Scientist: The target is the phage head-tail joining protein domain-containing protein from Aureliella helgolandensis.

Target sequence: MPNAPALTLQKLLWRTLLKTRGVLVTYKATGFLIAELKVVFTRPGEDQVDMSDNFSLVSKQWDVLIDPATLVNPAGTPIEPELGHAITKIDGTVYRVQSGDGSRNCWRWSDGLQTWRRTHTVID

Starting nanobody, numbered sequentially: DVQLVESGGGLVQPGGSLRLSCAASGRTSSSDAMGWFRQAPGKAREFVVAITGSGFTLDAVSLEGRFTISRDNAKNTVYLQINSLRPEDTAVYYCASVPSGRSYLSDDPNYFDYWGQGTLVTVSS

Modelled complex:
């Protein structure tokens, strides 16, 4: 179990990242939405370096870092990203949650301290 | 307290279009979320569409984009544009609102605090 100082430092680093890099979005789930959620967009961590970086497939894939405390249904129950969920920026750009096999492939923990949900998406 | 008054209902032919209005008065805010439900005779009240104060929308999947909500914050009014009307769209349409300060919007009628008296839409040949 990580000790309290390491977890506290990791939370401060994520808060700082959210403050400096955060983007306001709406998270749409089945039957409800979470308005004005602040998240961080990043590239998938295992991007390959290749000559096709100007093709839309690579540029359309984004990971979205979401604080699990904010990803709850209206009853306050935590939810996980699932196929069919969507994240929408204020400019109208839609990022659809994607999955490879119907298991937990839609997201993974951002780090070993399980700070944020790194949610896999593709621009619609 | 909030009062919601719907208008614009009436008799239309299949394939037609109709625009409903809902004017909010009383203790209202441009940050209030507002939405539309409908109720056909003998059926449960059904979610149609809702909009947050900032303009994000939640749509009923089964209605597949035939229903569009918009808002005019200066008039404290939301509109429901209904296109390609079908006989099964016959219902009383209700406006509903949720006070500002809530971070969620839901298709569950229990999450809406204020309701109008409804406006009847009849689609018949």
């Amino acid at each position: 179990m990580p000790n309290a100082p390491a977890l506290t430092l990791q939370k401060l680093l994520w808060r700082t990242l959210l403050k400096t890099r955060g983007v306001l979005v709406t998270y749409k789930a089945t039957g409800f939405l979470i308005a004005e959620l602040k998240v961080v967009f990043t590239r998938p961590g295992e991007d390959q370096v290749d000559m096709s970086d100007n093709f839309s497939l690579v540029s359309k894939q984004w990971d979205v870092l979401i604080d699990p405390a904010t990803l709850v249904n209206p009853a306050g129950t935590p939810i996980e990203p699932e196929l069919g969920h969507a994240i929408t920026k204020i400019d109208g750009t839609v990022y659809r949650v994607q999955s490879g096999d119907g298991s937990r492939n839609c997201w993974r923990w951002s780090d070993g301290l399980q700070t944020w949900r790194r949610t896999h998406t593709v621009i619609d | 307290d909030v009062q919601l008054v719907e208008s614009g209902g009436g008799l239309v032919q299949p394939g037609g279009s109709l625009r409903l209005s809902c004017a909010a008065s009383g203790r209202t805010s441009s940050s209030d979320a507002m939405g539309w439900f409908r109720q056909a005779p003998g059926k449960a009240r059904e979610f149609v569409v809702a909009i947050t104060g900032s303009g994000f929308t939640l749509d009923a999947v089964s209605l597949e984009g035939r229903f569009t909500i918009s808002r005019d914050n200066a008039k404290n009014t939301v509109y429901l544009q209904i296109n390609s009307l079908r006989p099964e769209d016959t219902a009383v349409y209700y406006c509903a609102s949720v006070p500002s300060g809530r971070s969620y919007l839901s298709d569950d009628p229990n999450y809406f605090d204020y309701w109008g008296q409804g406006t009847l839409v009849t689609v018949s040949s």

Colleague: All structures and binding outcomes here are computed predictions, not measurements.

Scientist: The first trial is Ser103→Asn + Ser106→Gly in the binder's CDR3. Ser103 makes a backbone hydrogen bond with target Ala35, while Ser106 only grazes target Gly31, Phe32 and Pro74. What's the verdict?

Colleague: Unfavorable: weaker predicted binding. No reliable pose emerges, and neither mutation can be blamed alone.

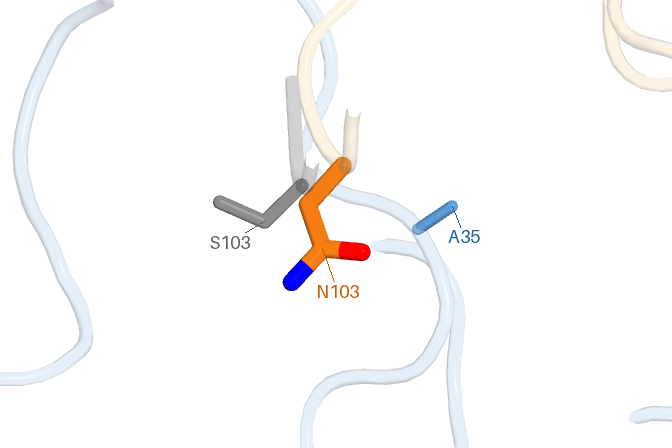
Ser103→Asn near target Ala35, with the old side chain gray, the new one orange and target residues blue. Here and below, any dashes link polar atoms that lie close in one sampled model; some don't hold up in repeat predictions, and the text doesn't count them.

Scientist: Binder Leu105, also in CDR3, rests on target Leu33, and their backbones hydrogen-bond. Does Leu105→Tyr hold on as well?

Colleague: No, it is predicted to hold less well, with no dependable placement. A broad aromatic ring may fit poorly against Leu33.

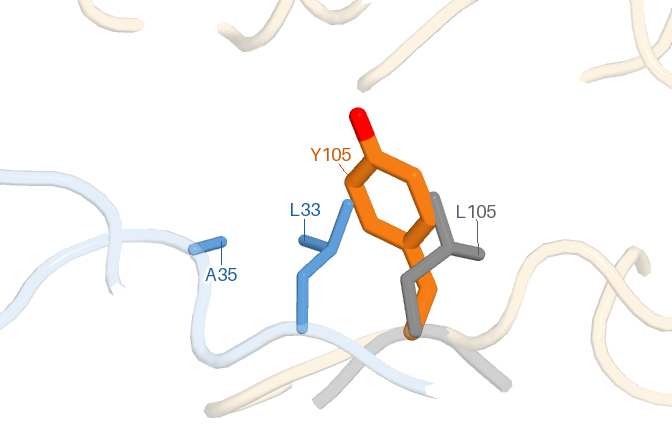
Leu105→Tyr with target Leu33 and Ala35.

Scientist: Does Ser106→Leu, at that lightly touching position, improve on the parent sequence?

Colleague: No, predicted binding declines sharply. The pose is uncertain, but serine's small size or its hydroxyl may matter to the loop.

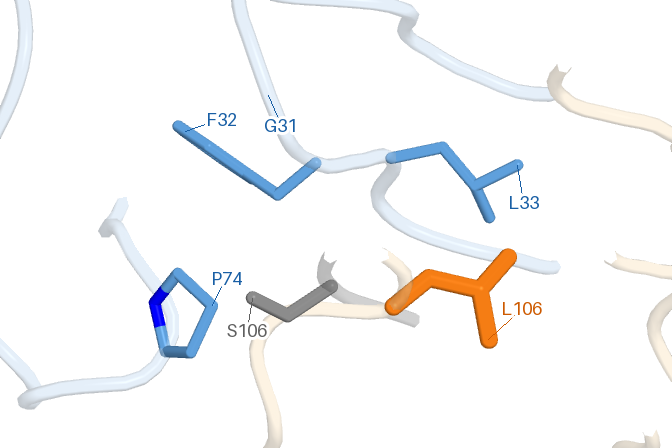
Ser106→Leu laid onto the parent's pose, with target Gly31, Phe32 and Pro74.

Scientist: In CDR2, binder Leu58 lies against target Gly31 and Phe32. Does Leu58→Tyr reduce the hold?

Colleague: Yes, the predicted hold is greatly reduced, leaving no trustworthy pose. Perhaps there is too little room for tyrosine.

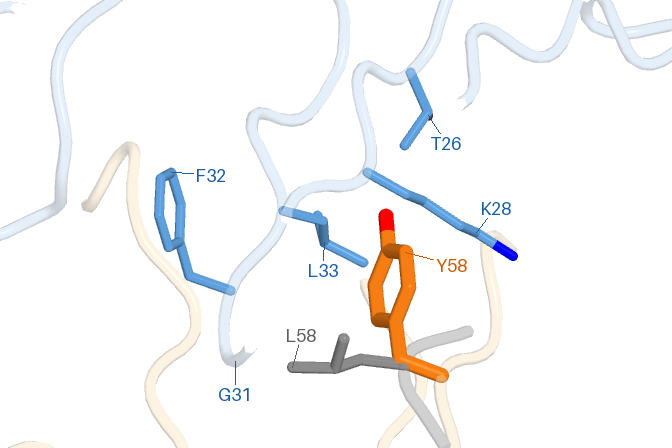
Leu58→Tyr laid onto the parent's pose, with target Lys28, Gly31 and Phe32.

Scientist: Asp107 in CDR3 touches target Gly31 and shares a backbone hydrogen bond with it. What's Asp107→Ser likely to do?

Colleague: Likely diminish binding, and the model cannot place the binder confidently. Serine could make the same backbone bond, so aspartate's side chain probably contributes something of its own.

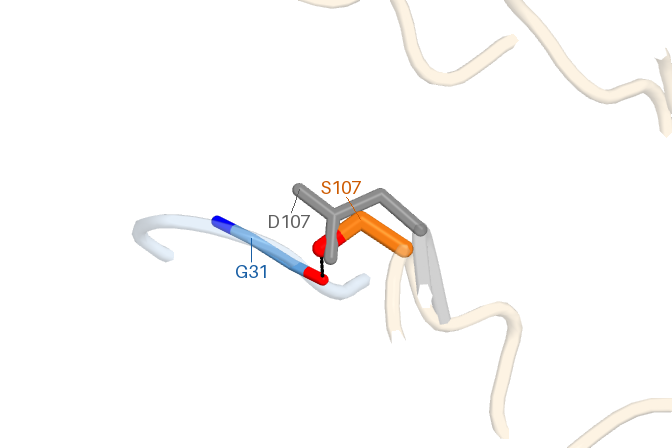
Asp107→Ser with target Gly31.

Scientist: Tyr104 in CDR3 contacts target Ile34, Val72 and Pro74. Does Tyr104→Ile bind more tightly?

Colleague: Yes, far more tightly in the prediction. Ile104 meets target Phe32 and Pro74, and binder Ser106 now settles against Pro74, though binder Phe56 loses target Ile90. A compact, branched side chain may fit this hydrophobic patch more closely. This becomes the parent sequence.

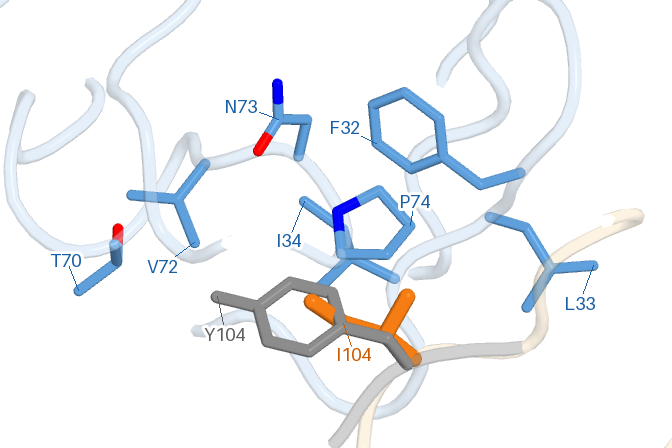
Tyr104→Ile with target Phe32, Ile34, Val72 and Pro74.

Scientist: With binder Ser106 now against target Pro74, what's the verdict on Ser106→Ala?

Colleague: Much weaker predicted binding. Alanine still touches Pro74, so the contacts don't explain it. Since both alanine and leucine fare badly, I suspect the hydroxyl helps shape the loop.

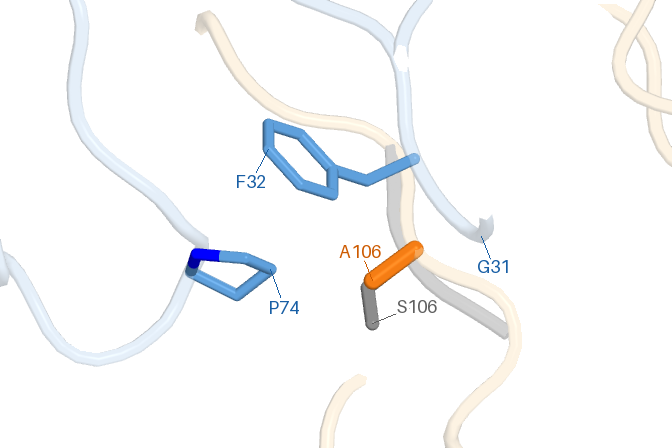
Ser106→Ala with target Gly31, Phe32 and Pro74.

Scientist: Binder Ile104 and Ser106 both touch target Pro74, and Ile104 also meets Phe32. Does Ile104→Val + Ser106→Tyr hold on as well?

Colleague: No, it is expected to hold far less well, and no convincing pose appears. Losing Ser106 could be enough, so valine's own effect is unknown.

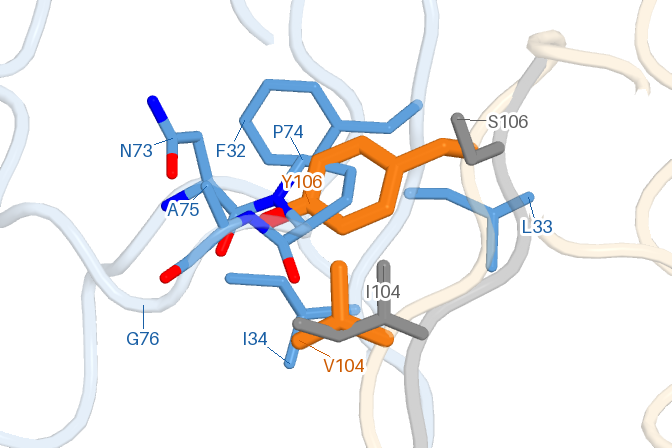
Ile104→Val + Ser106→Tyr laid onto the parent's pose, with target Phe32, Ile34 and Pro74.

Scientist: Binder Leu105 still has its packing and backbone bond with target Leu33. Does Leu105→Met improve binding?

Colleague: No, computed binding declines. Methionine keeps both interactions, so any explanation is tentative: leucine's branched shape may fit better than a flexible chain.

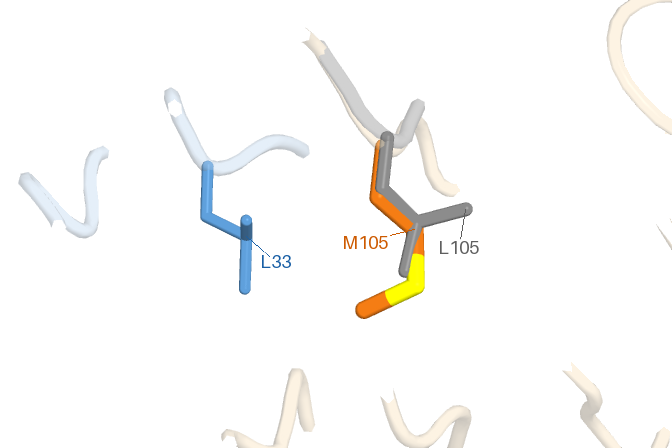
Leu105→Met with target Leu33.

Scientist: Phe56 in CDR2 leans on target Thr26 and Thr88. Does Phe56→Pro reduce the hold?

Colleague: No, the predicted hold becomes firmer. Pro56 sits against target Leu33 and Ala35. Target Glu36 gains a contact with binder Ser54, a salt bridge with Arg102 and a hydrogen bond with Ser103. Binder Leu58 loses target Gly31, and binder Ile104 loses target Phe32. Removing the bulky ring may let the loops reseat. The parent sequence now carries Ile104 and Pro56.

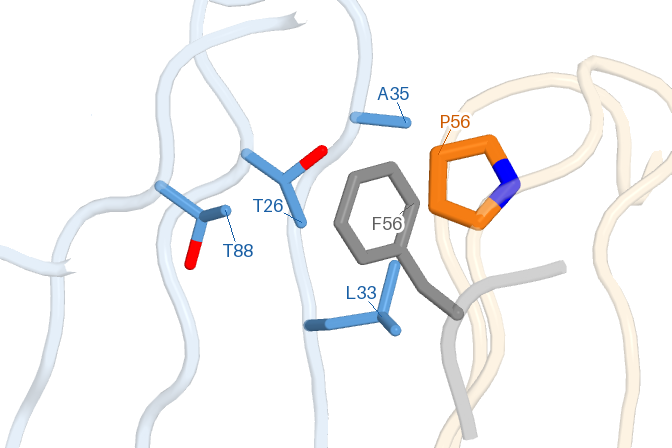
Phe56→Pro with target Thr26, Leu33, Ala35 and Thr88.

Scientist: What's Asp107→His likely to do, given aspartate's contact and backbone bond with target Gly31?

Colleague: Likely diminish binding. His107 keeps both, and binder Ile104 gains target Ile34, but binder Pro56 leaves target Leu33 and Ala35, and the salt bridge to Glu36 disappears. As with serine, losing aspartate's charge or shape may unsettle the loop.

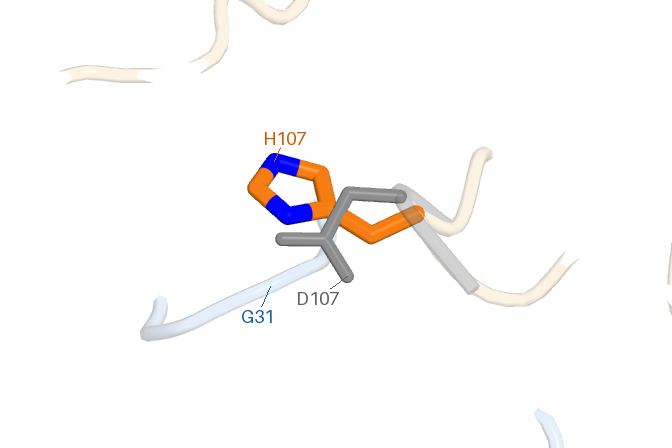
Asp107→His with target Gly31.

Scientist: Returning to binder Leu105, paired with target Leu33, does Leu105→Ser bind more tightly?

Colleague: No, predicted binding is much weaker, with no credible pose. Serine offers little hydrophobic surface. Together with tyrosine and methionine, this suggests Leu33 needs a partner that is both nonpolar and well shaped.

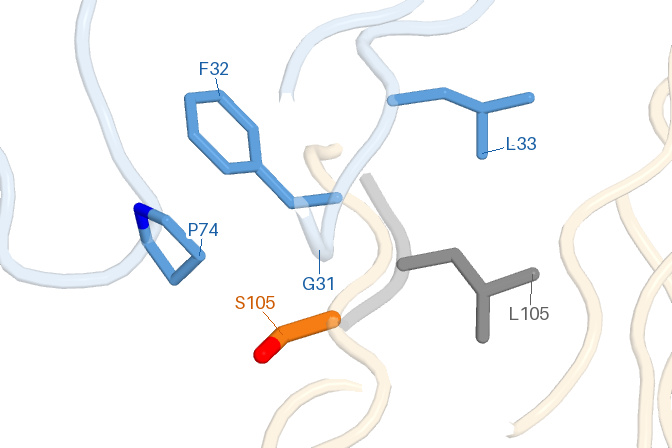
Leu105→Ser with target Phe32, Leu33 and Pro74.

Scientist: Binder Pro56 touches target Leu33 and Ala35. What's the verdict on Pro56→Glu?

Colleague: Indifferent: no real predicted change, so proline stays. Glu56 touches target Thr26. The three contacts gained at target Glu36 vanish, while binder Leu58 regains target Gly31 and binder Ile104 reaches target Phe32 and Ile34. The earlier gain may owe more to removing phenylalanine than to proline's rigidity.

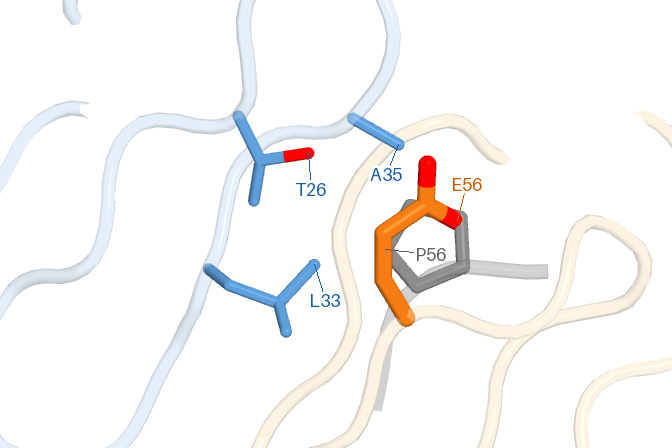
Pro56→Glu with target Thr26, Leu33 and Ala35.

Scientist: Arg102 in CDR3 forms the salt bridge with target Glu36. Does Arg102→Ile hold on as well?

Colleague: Yes, about as well in the model, and the parent sequence is kept. Ile102 merely brushes target Ala35. Binder Thr52 loses target Leu33 and binder Ser103 loses its bond to Glu36, while binder Ile104 gains target Ile34. The salt bridge appears dispensable.

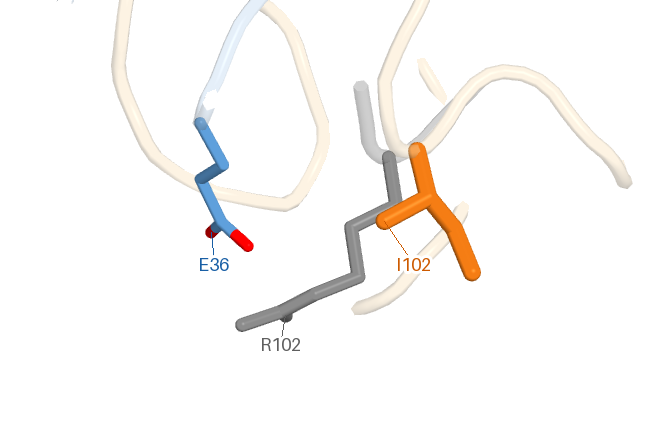
Arg102→Ile with target Glu36.

Scientist: Thr52 in CDR2 touches target Leu33. Binder Ser103 contacts target Ala35, bonds to its backbone and hydrogen-bonds to Glu36. Does Thr52→Leu + Ser103→Arg improve binding?

Colleague: Yes, predicted binding improves, and both mutations are kept. Leu52 stays on Leu33, perhaps covering it better. Arg103 retains the Ala35 backbone bond, lies along Glu36 and hydrogen-bonds to that residue's backbone. Binder Ile104 gains target Ile34, while binder Pro56 loses Ala35, and binder Ser54 and Arg102 let go of Glu36. Neither mutation can be credited separately.

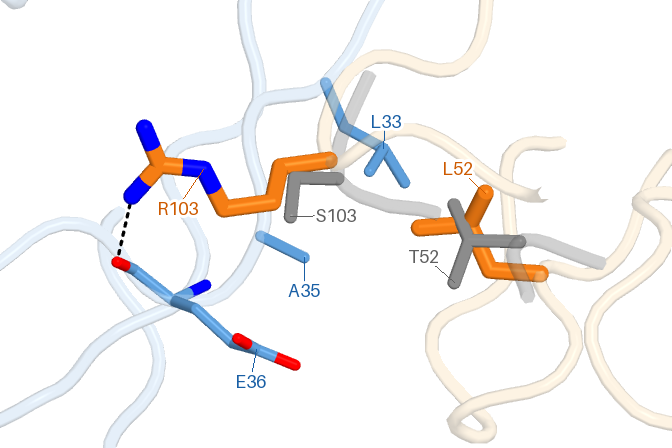
Thr52→Leu + Ser103→Arg with target Leu33, Ala35 and Glu36.

Scientist: Which design is best overall?

Colleague: The one with Thr52→Leu + Phe56→Pro + Ser103→Arg + Tyr104→Ile. It is predicted to bind far better than the start, although confidence in its interface is only moderate.

Final sequence: DVQLVESGGGLVQPGGSLRLSCAASGRTSSSDAMGWFRQAPGKAREFVVAILGSGPTLDAVSLEGRFTISRDNAKNTVYLQINSLRPEDTAVYYCASVPSGRRILSDDPNYFDYWGQGTLVTVSS

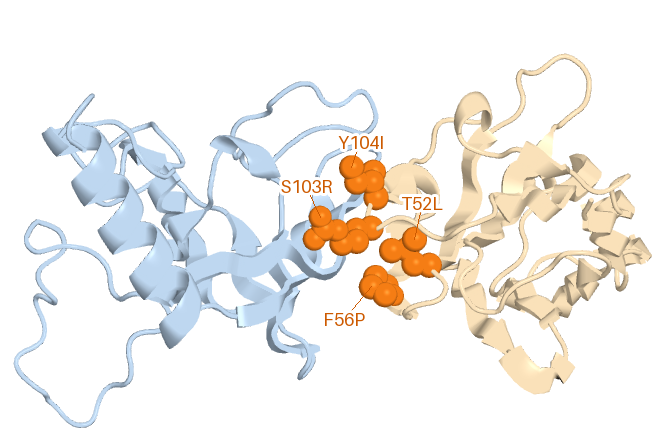
The final complex, with the target pale blue, the binder pale orange and side chains that differ from the start as orange spheres.

Scientist: So what does this target want from a binder?

Colleague: The predictions favor backbone pairing along the target's stretch from Gly31 to Ala35. Binder positions 103, 105 and 107 bond to target Ala35, Leu33 and Gly31 respectively, and binder Thr57 adds a backbone hydrogen bond to target Lys28.

Around that pairing, they favor nonaromatic, hydrophobic side chains: binder Leu105, Leu52 and Pro56 around target Leu33, binder Leu58 on target Phe32, and binder Ile104 against target Ile34 and Pro74. Binder Ser106 and Asp107 are best retained, as every variant replacing either fares worse. Position 56 also accepts glutamate, position 102 needs no salt bridge, and arginine at 103 is favored at least alongside Leu52.

The predictions argue against the aromatic rings tried at binder positions 56, 58, 104 and 105, and against exchanging Leu105 for a flexible or small polar residue.